User: The target is a bacterial DUF2283 domain-containing protein: MKFHYYPETDSLYIDLAERPSAESREVAPGVVLDFDAEGRLVGIDIDHASQVADLSRLEAVELPLASLSLER

The starting nanobody, numbered sequentially along its chain, is: QVQLQESGGGLVQAGGSLRLSCAASGRTFSIFTMGWFRQAPGKEREFVAAINLYDGTTYDADSVKGRFAISRDNAKNTVYLQMNSLKPEDTAVYYCAAAERYRVLITESQYDYWGQGTQVTVSS

Predicted complex (target, then binder):
Amino acid sequence: MKFHYYPETDSLYIDLAERPSAESREVAPGVVLDFDAEGRLVGIDIDHASQVADLSRLEAVELPLASLSLER
Amino acid sequence: QVQLQESGGGLVQAGGSLRLSCAASGRTFSIFTMGWFRQAPGKEREFVAAINLYDGTTYDADSVKGRFAISRDNAKNTVYLQMNSLKPEDTAVYYCAAAERYRVLITESQYDYWGQGTQVTVSS
């Protein structure tokens, strides 16, 4: 799972899988879901991300992580 | 407003190669995905290849995998389609497309901007 913040547009993209998007659906203002050709969720696109979330803090509870990488 | 201009199309013999180019101009700062589609006479427009301009991730349609390669320039406003081992069934109008999305997209309705198309004709 990858989180990528795009400062140019204040967008947060959450990658859930490597497969390409075959369908995009806006489920709320500024929130778009990406689905593959088989209807499986592959990504989440959040606009105005700094206004709707605290991007300086990430908490994970009970997540079975094997590794964590932060890139600046 | 973003404008896309294709170039590099033409007539080539089967087994030959061509390289298509697509230059994006205008307000390109929000363009993160570009791709190629093609439309043969009497057929629906079909996906060929796409690239994420930011991280370089690519995806190719099965019908062209191993023969075509999409790439980008360092300025991230021009993409290329290298077409090798061309077949008569590759004959089509090739369209460049771009989107304000952060993911490789394979469906034409997901793209926001389109070029005018360039003809590729592969003779046997």
């Amino acid at each position: 799972m990858k989180f990528h913040y795009y400062p140019e547009t204040d967008s947060l993209y959450i990658d859930l899988a490597e497969r390409p998007s075959a369908e995009s659906r806006e489920v709320a203002p500024g929130v778009v879901l990406d689905f593959d050709a088989e209807g499986r969720l592959v990504g989440i696109d959040i606009d105005h991300a700094s206004q709707v979330a605290d991007l300086s803090r990430l908490e994970a509870v009970e997540l079975p992580l094997a590794s964590l990488s932060l890139e600046r | 407003q973003v404008q896309l201009q294709e170039s590099g199309g033409g007539l080539v013999q089967a087994g030959g190669s061509l390289r298509l180019s697509c230059a994006a101009s205008g307000r390109t700062f929000s363009i993160f995905t570009m791709g190629w589609f093609r439309q043969a006479p009497g057929k629906e427009r079909e996906f060929v290849a796409a690239i994420n301009l930011y991280d370089g991730t690519t995806y190719d349609a099965d019908s062209v995998k191993g023969r075509f390669a999409i790439s980008r320039d360092n300025a991230k406003n021009t993409v290329y389609l290298q077409m090798n081992s061309l077949k008569p069934e590759d004959t089509a109008v090739y369209y460049c497309a771009a989107a304000e999305r952060y993911r490789v997209l394979i469906t034409e309705s997901q793209y926001d901007y389109w070029g005018q198309g360039t003809q590729v004709t592969v003779s046997s």

Where do they meet?

Reply: The nanobody's CDR3 lies against target strands carrying Tyr13, Asp15, Asp34 and Asp45, and pairs backbones with the target's Ser21. CDR1 and CDR2 reach the target's His4, Tyr6 and Pro20. All structures and binding outcomes here are computed, not measured.

User: The first step mutates leucine 105 to phenylalanine and isoleucine 106 to valine in CDR3. Leu105 grazes the target, while Ile106 rests on target Pro20 and Ala22. What happens to affinity?

Reply: Predicted affinity falls sharply, so the parent sequence stays. Phe105 leans on target Ser21 and Val106 keeps the old contacts, but the binder's Tyr102 loses its hydrogen bond to target Ser11. The loop may shift, through either mutation.

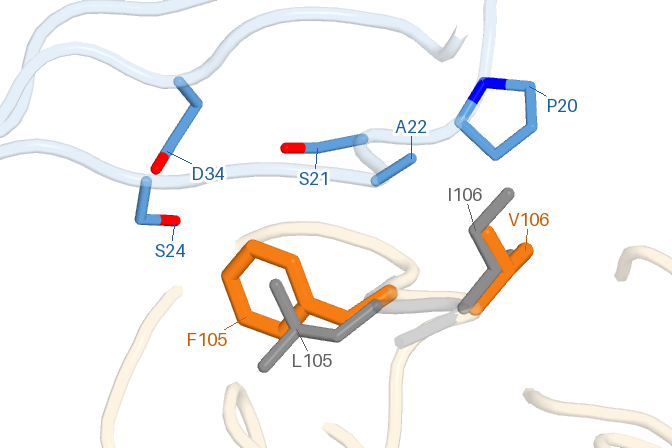
Leucine 105 to phenylalanine and isoleucine 106 to valine near target Pro20, Ser21 and Ala22, with old side chains gray, new ones orange and target residues blue. Here and below, any dashes link polar atoms that lie close in one sampled model; only those that persist from model to model count as bonds in the text.

User: Arg101 forms salt bridges with target Asp34 and Asp45, and Thr107 hydrogen-bonds to target Ala22's backbone. Do arginine 101 to alanine and threonine 107 to glycine make a better binder?

Reply: Yes, by prediction, and this becomes the parent sequence. Both positions largely let go, while the binder's Gln110 gains contact with target Glu23. Smaller residues may let CDR3 settle better.

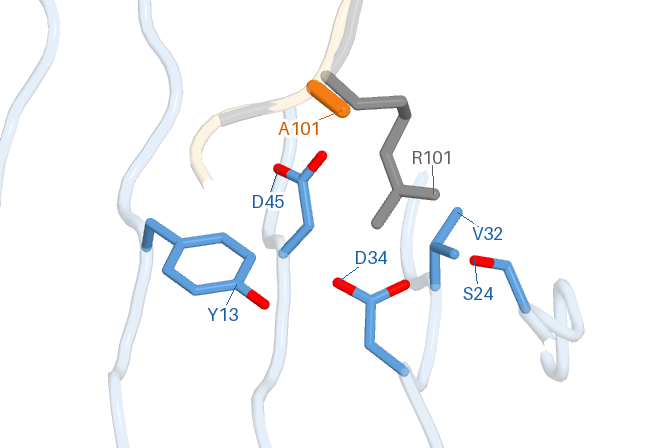
Arginine 101 to alanine near target Ser24, Asp34 and Asp45.

User: Tyr54 in CDR2 touches target His4 and Tyr6. Tyr102 nestles against target Tyr6, Tyr13 and Asp45, hydrogen-bonding to Thr9 and Ser11. Would tyrosine 54 to tryptophan with tyrosine 102 to arginine be a step backward?

Reply: Yes, modelled binding worsens greatly. Trp54 makes no lasting contact. Arg102 keeps the hydrogen bonds and adds a salt bridge to target Asp45, but packs less widely. Lost aromatic packing at either position could be responsible.

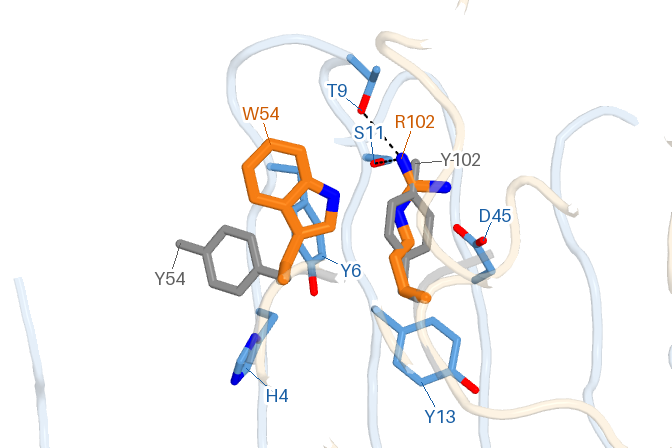
Tyrosine 54 to tryptophan and tyrosine 102 to arginine near target His4, Tyr6 and Asp45.

User: Gln110 hydrogen-bonds to target Ser21 and Ser24. Is it true that glutamine 110 to tyrosine would impair recognition?

Reply: True, predicted recognition suffers badly. Tyr110 cannot be placed reliably, so the reason is uncertain, but a bulky ring may be unable to replace the amide's bonds.

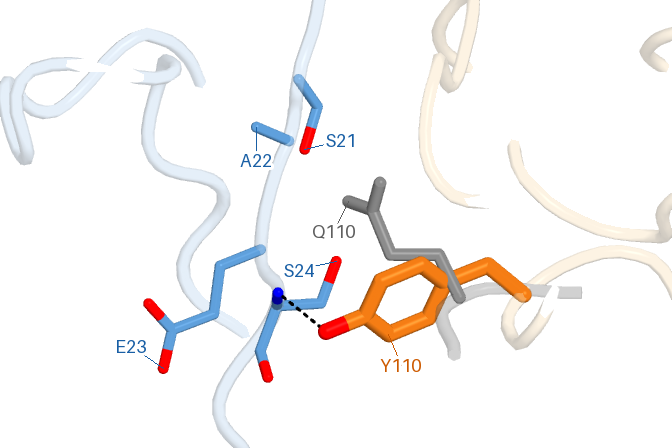
Glutamine 110 to tyrosine near target Ser21 through Ser24.

User: Ala101 has no lasting contact. Does alanine 101 to arginine, on its own, strengthen or weaken the complex?

Reply: It weakens the modelled complex. The salt bridges return, but the binder's Phe32 loses target Tyr6 and its Tyr102 loses target Asp45. Arginine may compete with its neighbor for room.

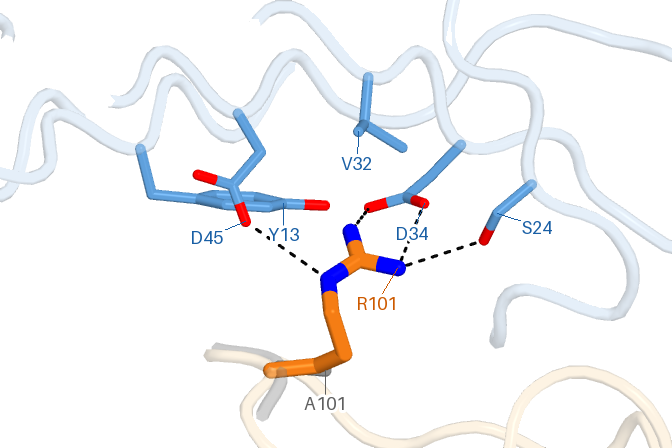
Alanine 101 to arginine near target Asp34 and Asp45.

User: Arg103 lies against target Tyr13, forms a salt bridge with Asp15 and hydrogen-bonds to the backbone of Ala17, Arg19 and Val42. Does arginine 103 to tyrosine leave affinity intact?

Reply: No, predicted affinity drops steeply. Tyr103 bonds to target Asp34 and Asp45 instead, and the binder's Tyr102 loses target Ser11. The rigid ring probably fits this pocket poorly.

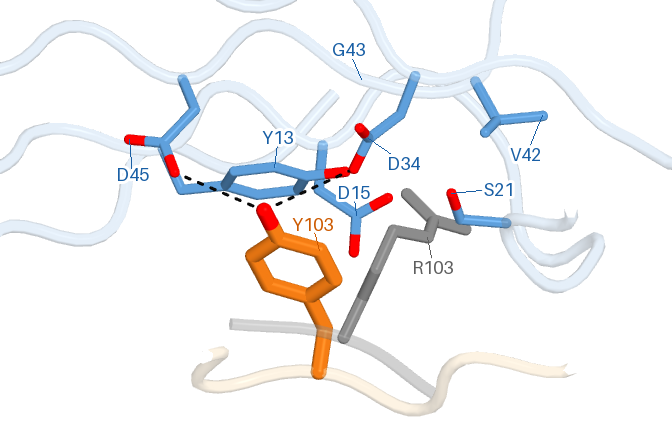
Arginine 103 to tyrosine near target Tyr13, Asp15, Asp34 and Asp45.

User: Tyr102 both packs and hydrogen-bonds. What happens to affinity with tyrosine 102 to valine alone?

Reply: Computed affinity falls a long way. Val102 still touches target Tyr6 and Tyr13, but loses the bonds to Thr9 and Ser11, suggesting that tyrosine's reach and hydroxyl matter.

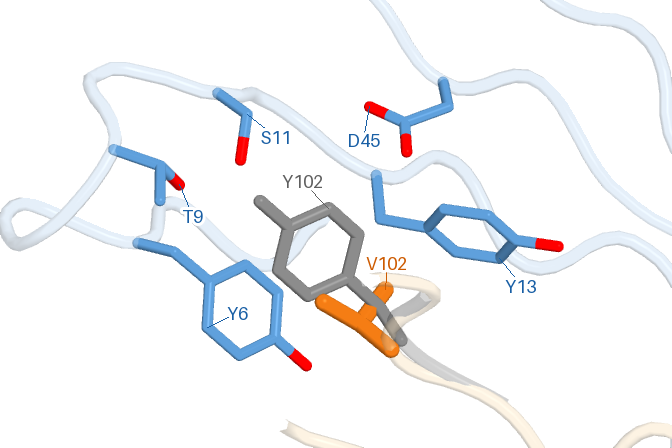
Tyrosine 102 to valine near target Tyr6, Thr9, Ser11 and Tyr13.

User: Ile31 in CDR1 has no lasting contact, and Leu105 only brushes target Ser21. Do isoleucine 31 to leucine and leucine 105 to glycine improve the binder?

Reply: No, it is predicted to be much worse. Neither position gains contacts, and the binder's Phe32, Tyr102 and Arg103 each lose some. Glycine may loosen CDR3, though the mutations cannot be separated.

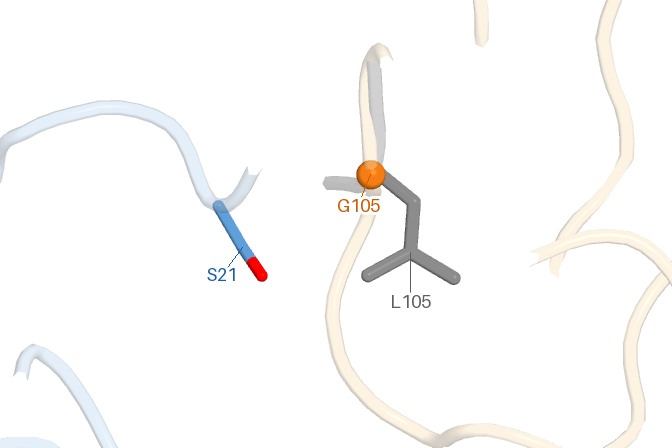
Leucine 105 to glycine near target Ser21.

User: Would leucine 105 to aspartate alone, at that same light contact, be a step backward?

Reply: Yes, expected binding worsens markedly, though Asp105 has no trustworthy modelled position. Leucine may support the loop's shape in a way a charged residue cannot.

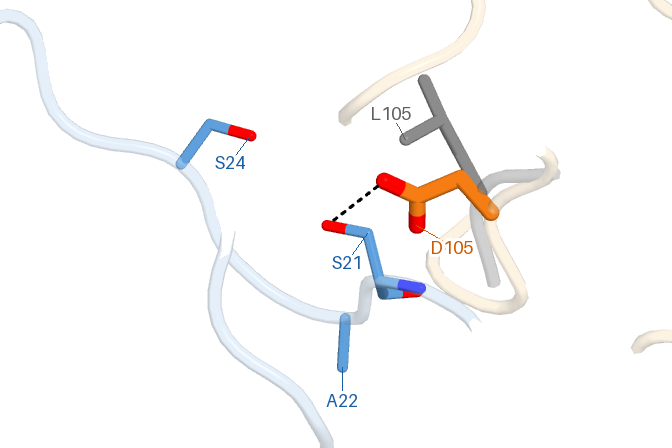
Leucine 105 to aspartate near target Ser21, Ala22 and Ser24.

User: Asp55 in CDR2 makes no lasting contact. Aspartate 55 to tyrosine would impair recognition: true?

Reply: Not true; predicted recognition improves, and Tyr55 joins the parent sequence. It rests on target Lys2 and His4 and hydrogen-bonds to His4, apparently extending the interface along that strand.

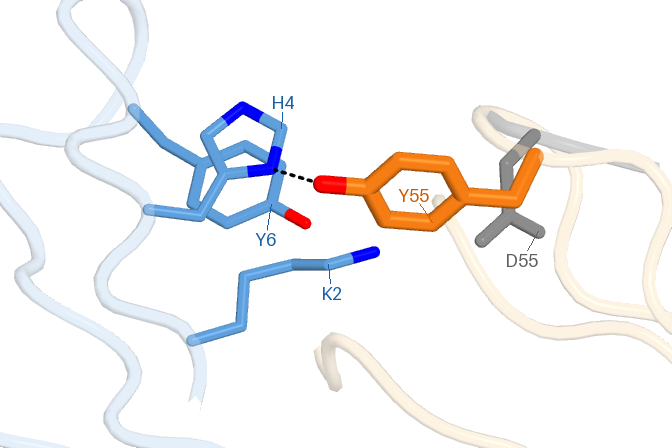
Aspartate 55 to tyrosine near target Lys2, His4 and Tyr6.

User: Tyr55 now holds that strand, and Arg103 fills its pocket. Do tyrosine 55 to aspartate and arginine 103 to glutamine strengthen or weaken the complex?

Reply: They weaken it greatly in the prediction. Asp55 only skims target Lys2. Gln103 hydrogen-bonds to target Tyr13 and Asp15 but lacks the salt bridge and backbone bonds. Losing Tyr55 probably contributes, leaving glutamine's share unclear.

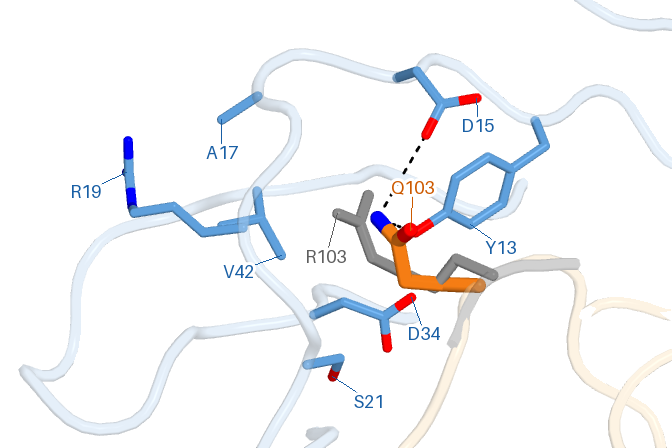
Arginine 103 to glutamine near target Tyr13, Asp15, Ala17 and Arg19.

User: Ala101 is free of the target, while Arg103 pairs with target Asp15. Do alanine 101 to arginine and arginine 103 to lysine leave affinity intact?

Reply: Yes, predicted affinity is about the same, and the parent sequence stays. Arg101 regains its salt bridges. Lys103 keeps target Asp15 and the backbone bonds to Ala17 and Arg19. The slimmer lysine may accommodate Arg101 better.

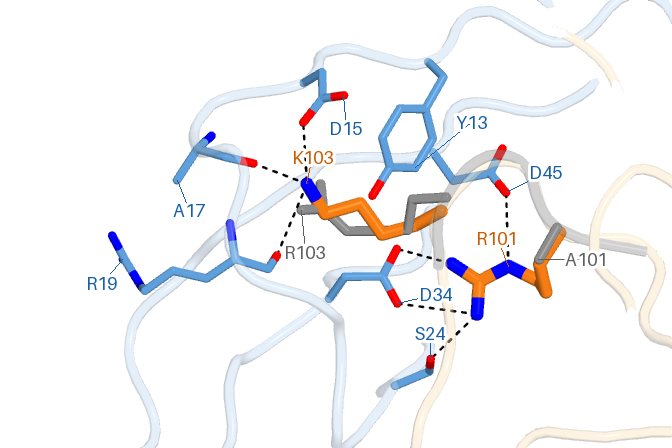
Alanine 101 to arginine and arginine 103 to lysine near target Asp15, Asp34 and Asp45.

User: Ser30 in CDR1 grazes target Thr9, and Ala101 remains out of contact. What happens with serine 30 to histidine plus alanine 101 to arginine?

Reply: Predicted affinity falls. His30 meets target Thr9 and Arg101 forms its salt bridges, but the binder's Phe29 loses target Glu8. Arginine alone was already unfavorable, so histidine may not be at fault.

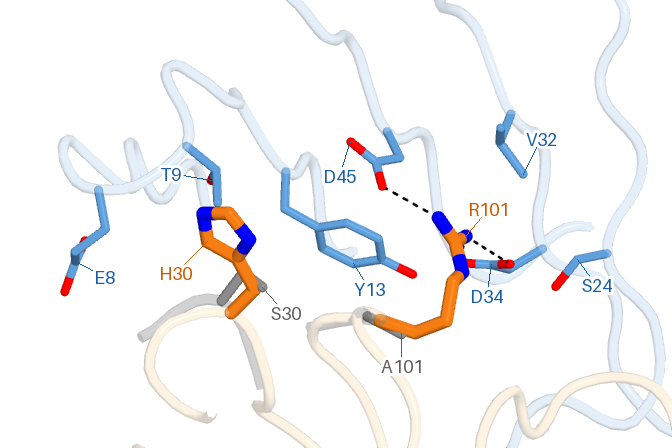
Serine 30 to histidine and alanine 101 to arginine near target Glu8, Thr9, Asp34 and Asp45.

User: Neither Thr33 in CDR1 nor Thr57 in CDR2 steadily touches the target. Do threonine 33 to serine and threonine 57 to serine make a better binder?

Reply: Yes, by prediction, and both enter the parent sequence. Neither serine makes a lasting contact, though the binder's Val104 gains packing against target Pro20. The benefit is probably indirect.

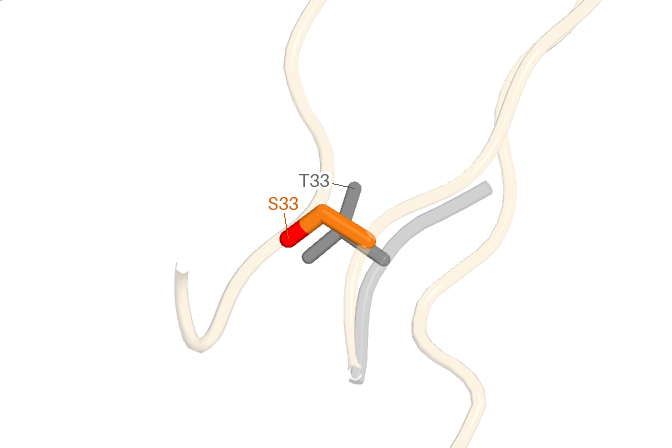
Threonine 33 to serine, with no target residue close enough to draw.

User: Arg103 still holds target Asp15 and the nearby backbone. Would arginine 103 to aspartate be a step backward?

Reply: No, the prediction is more like standing still, and arginine stays. Asp103 keeps target Tyr13 and Ser21, but loses the salt bridge and sits near the like charges of Asp15 and Asp34. The contacts do not explain this tolerance.

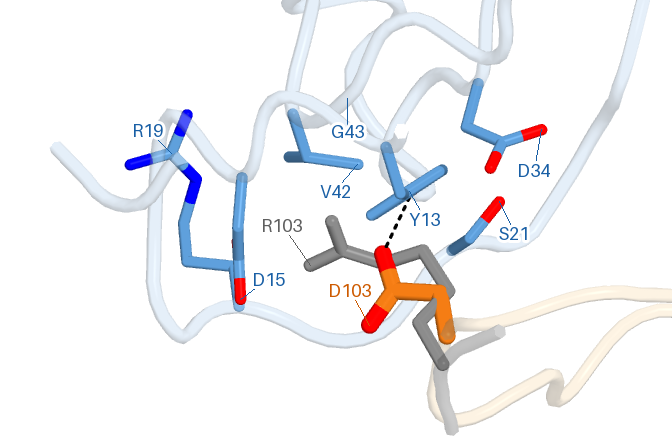
Arginine 103 to aspartate near target Tyr13, Asp15 and Asp34.

User: Phe32 in CDR1 rests on target Tyr6. Is it true that phenylalanine 32 to asparagine would impair recognition?

Reply: True, predicted recognition is severely impaired. Asn32 loses that contact, while the binder's Tyr55 loses target Lys2 and its Tyr102 loses target Ser11. The ring probably braces the surrounding interface.

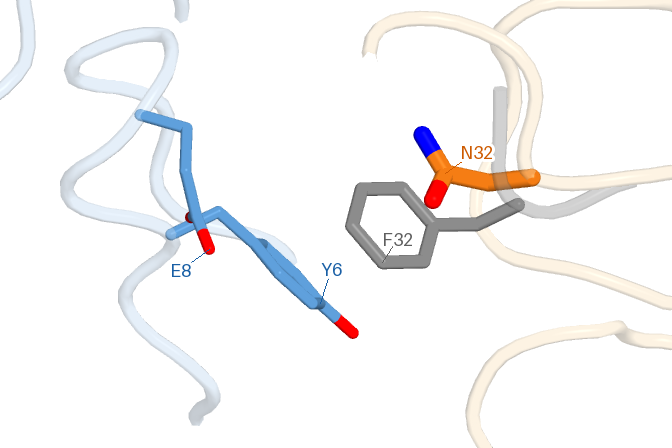
Phenylalanine 32 to asparagine near target Tyr6 and Glu8.

User: Which design comes out best?

Reply: The one carrying Ser33, Tyr55, Ser57, Ala101 and Gly107, predicted to bind far better than the start through a confidently modelled interface: QVQLQESGGGLVQAGGSLRLSCAASGRTFSIFSMGWFRQAPGKEREFVAAINLYYGSTYDADSVKGRFAISRDNAKNTVYLQMNSLKPEDTAVYYCAAAEAYRVLIGESQYDYWGQGTQVTVSS

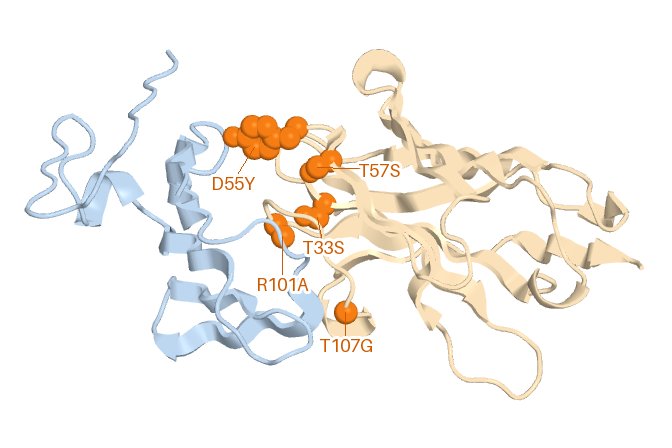
The final complex, with the target pale blue, the binder pale orange and side chains that differ from the start as orange spheres.

User: What does this target want from a binder?

Reply: The predictions favor aromatic side chains on its first strands: binder Phe32 against target Tyr6, Tyr55 against Lys2 and His4, and Tyr102 reaching Thr9 and Ser11. They also favor glutamine at binder position 110, bonding to the target's serines, and leucine at 105 despite its slight contact. Binder Val104 and Ile106 pair backbones with target Ser21 throughout the best design's CDR3 contact.

At binder position 103, arginine makes extensive contacts, but positive charge appears optional: aspartate is tolerated, as is lysine alongside Arg101. Small residues suit 101 and, in the combinations tried, 33, 57 and 107. The predictions argue against tyrosine at 103 or 110, shrinking the rings at 32 or 102, and adding salt bridges at the expense of neighboring packing.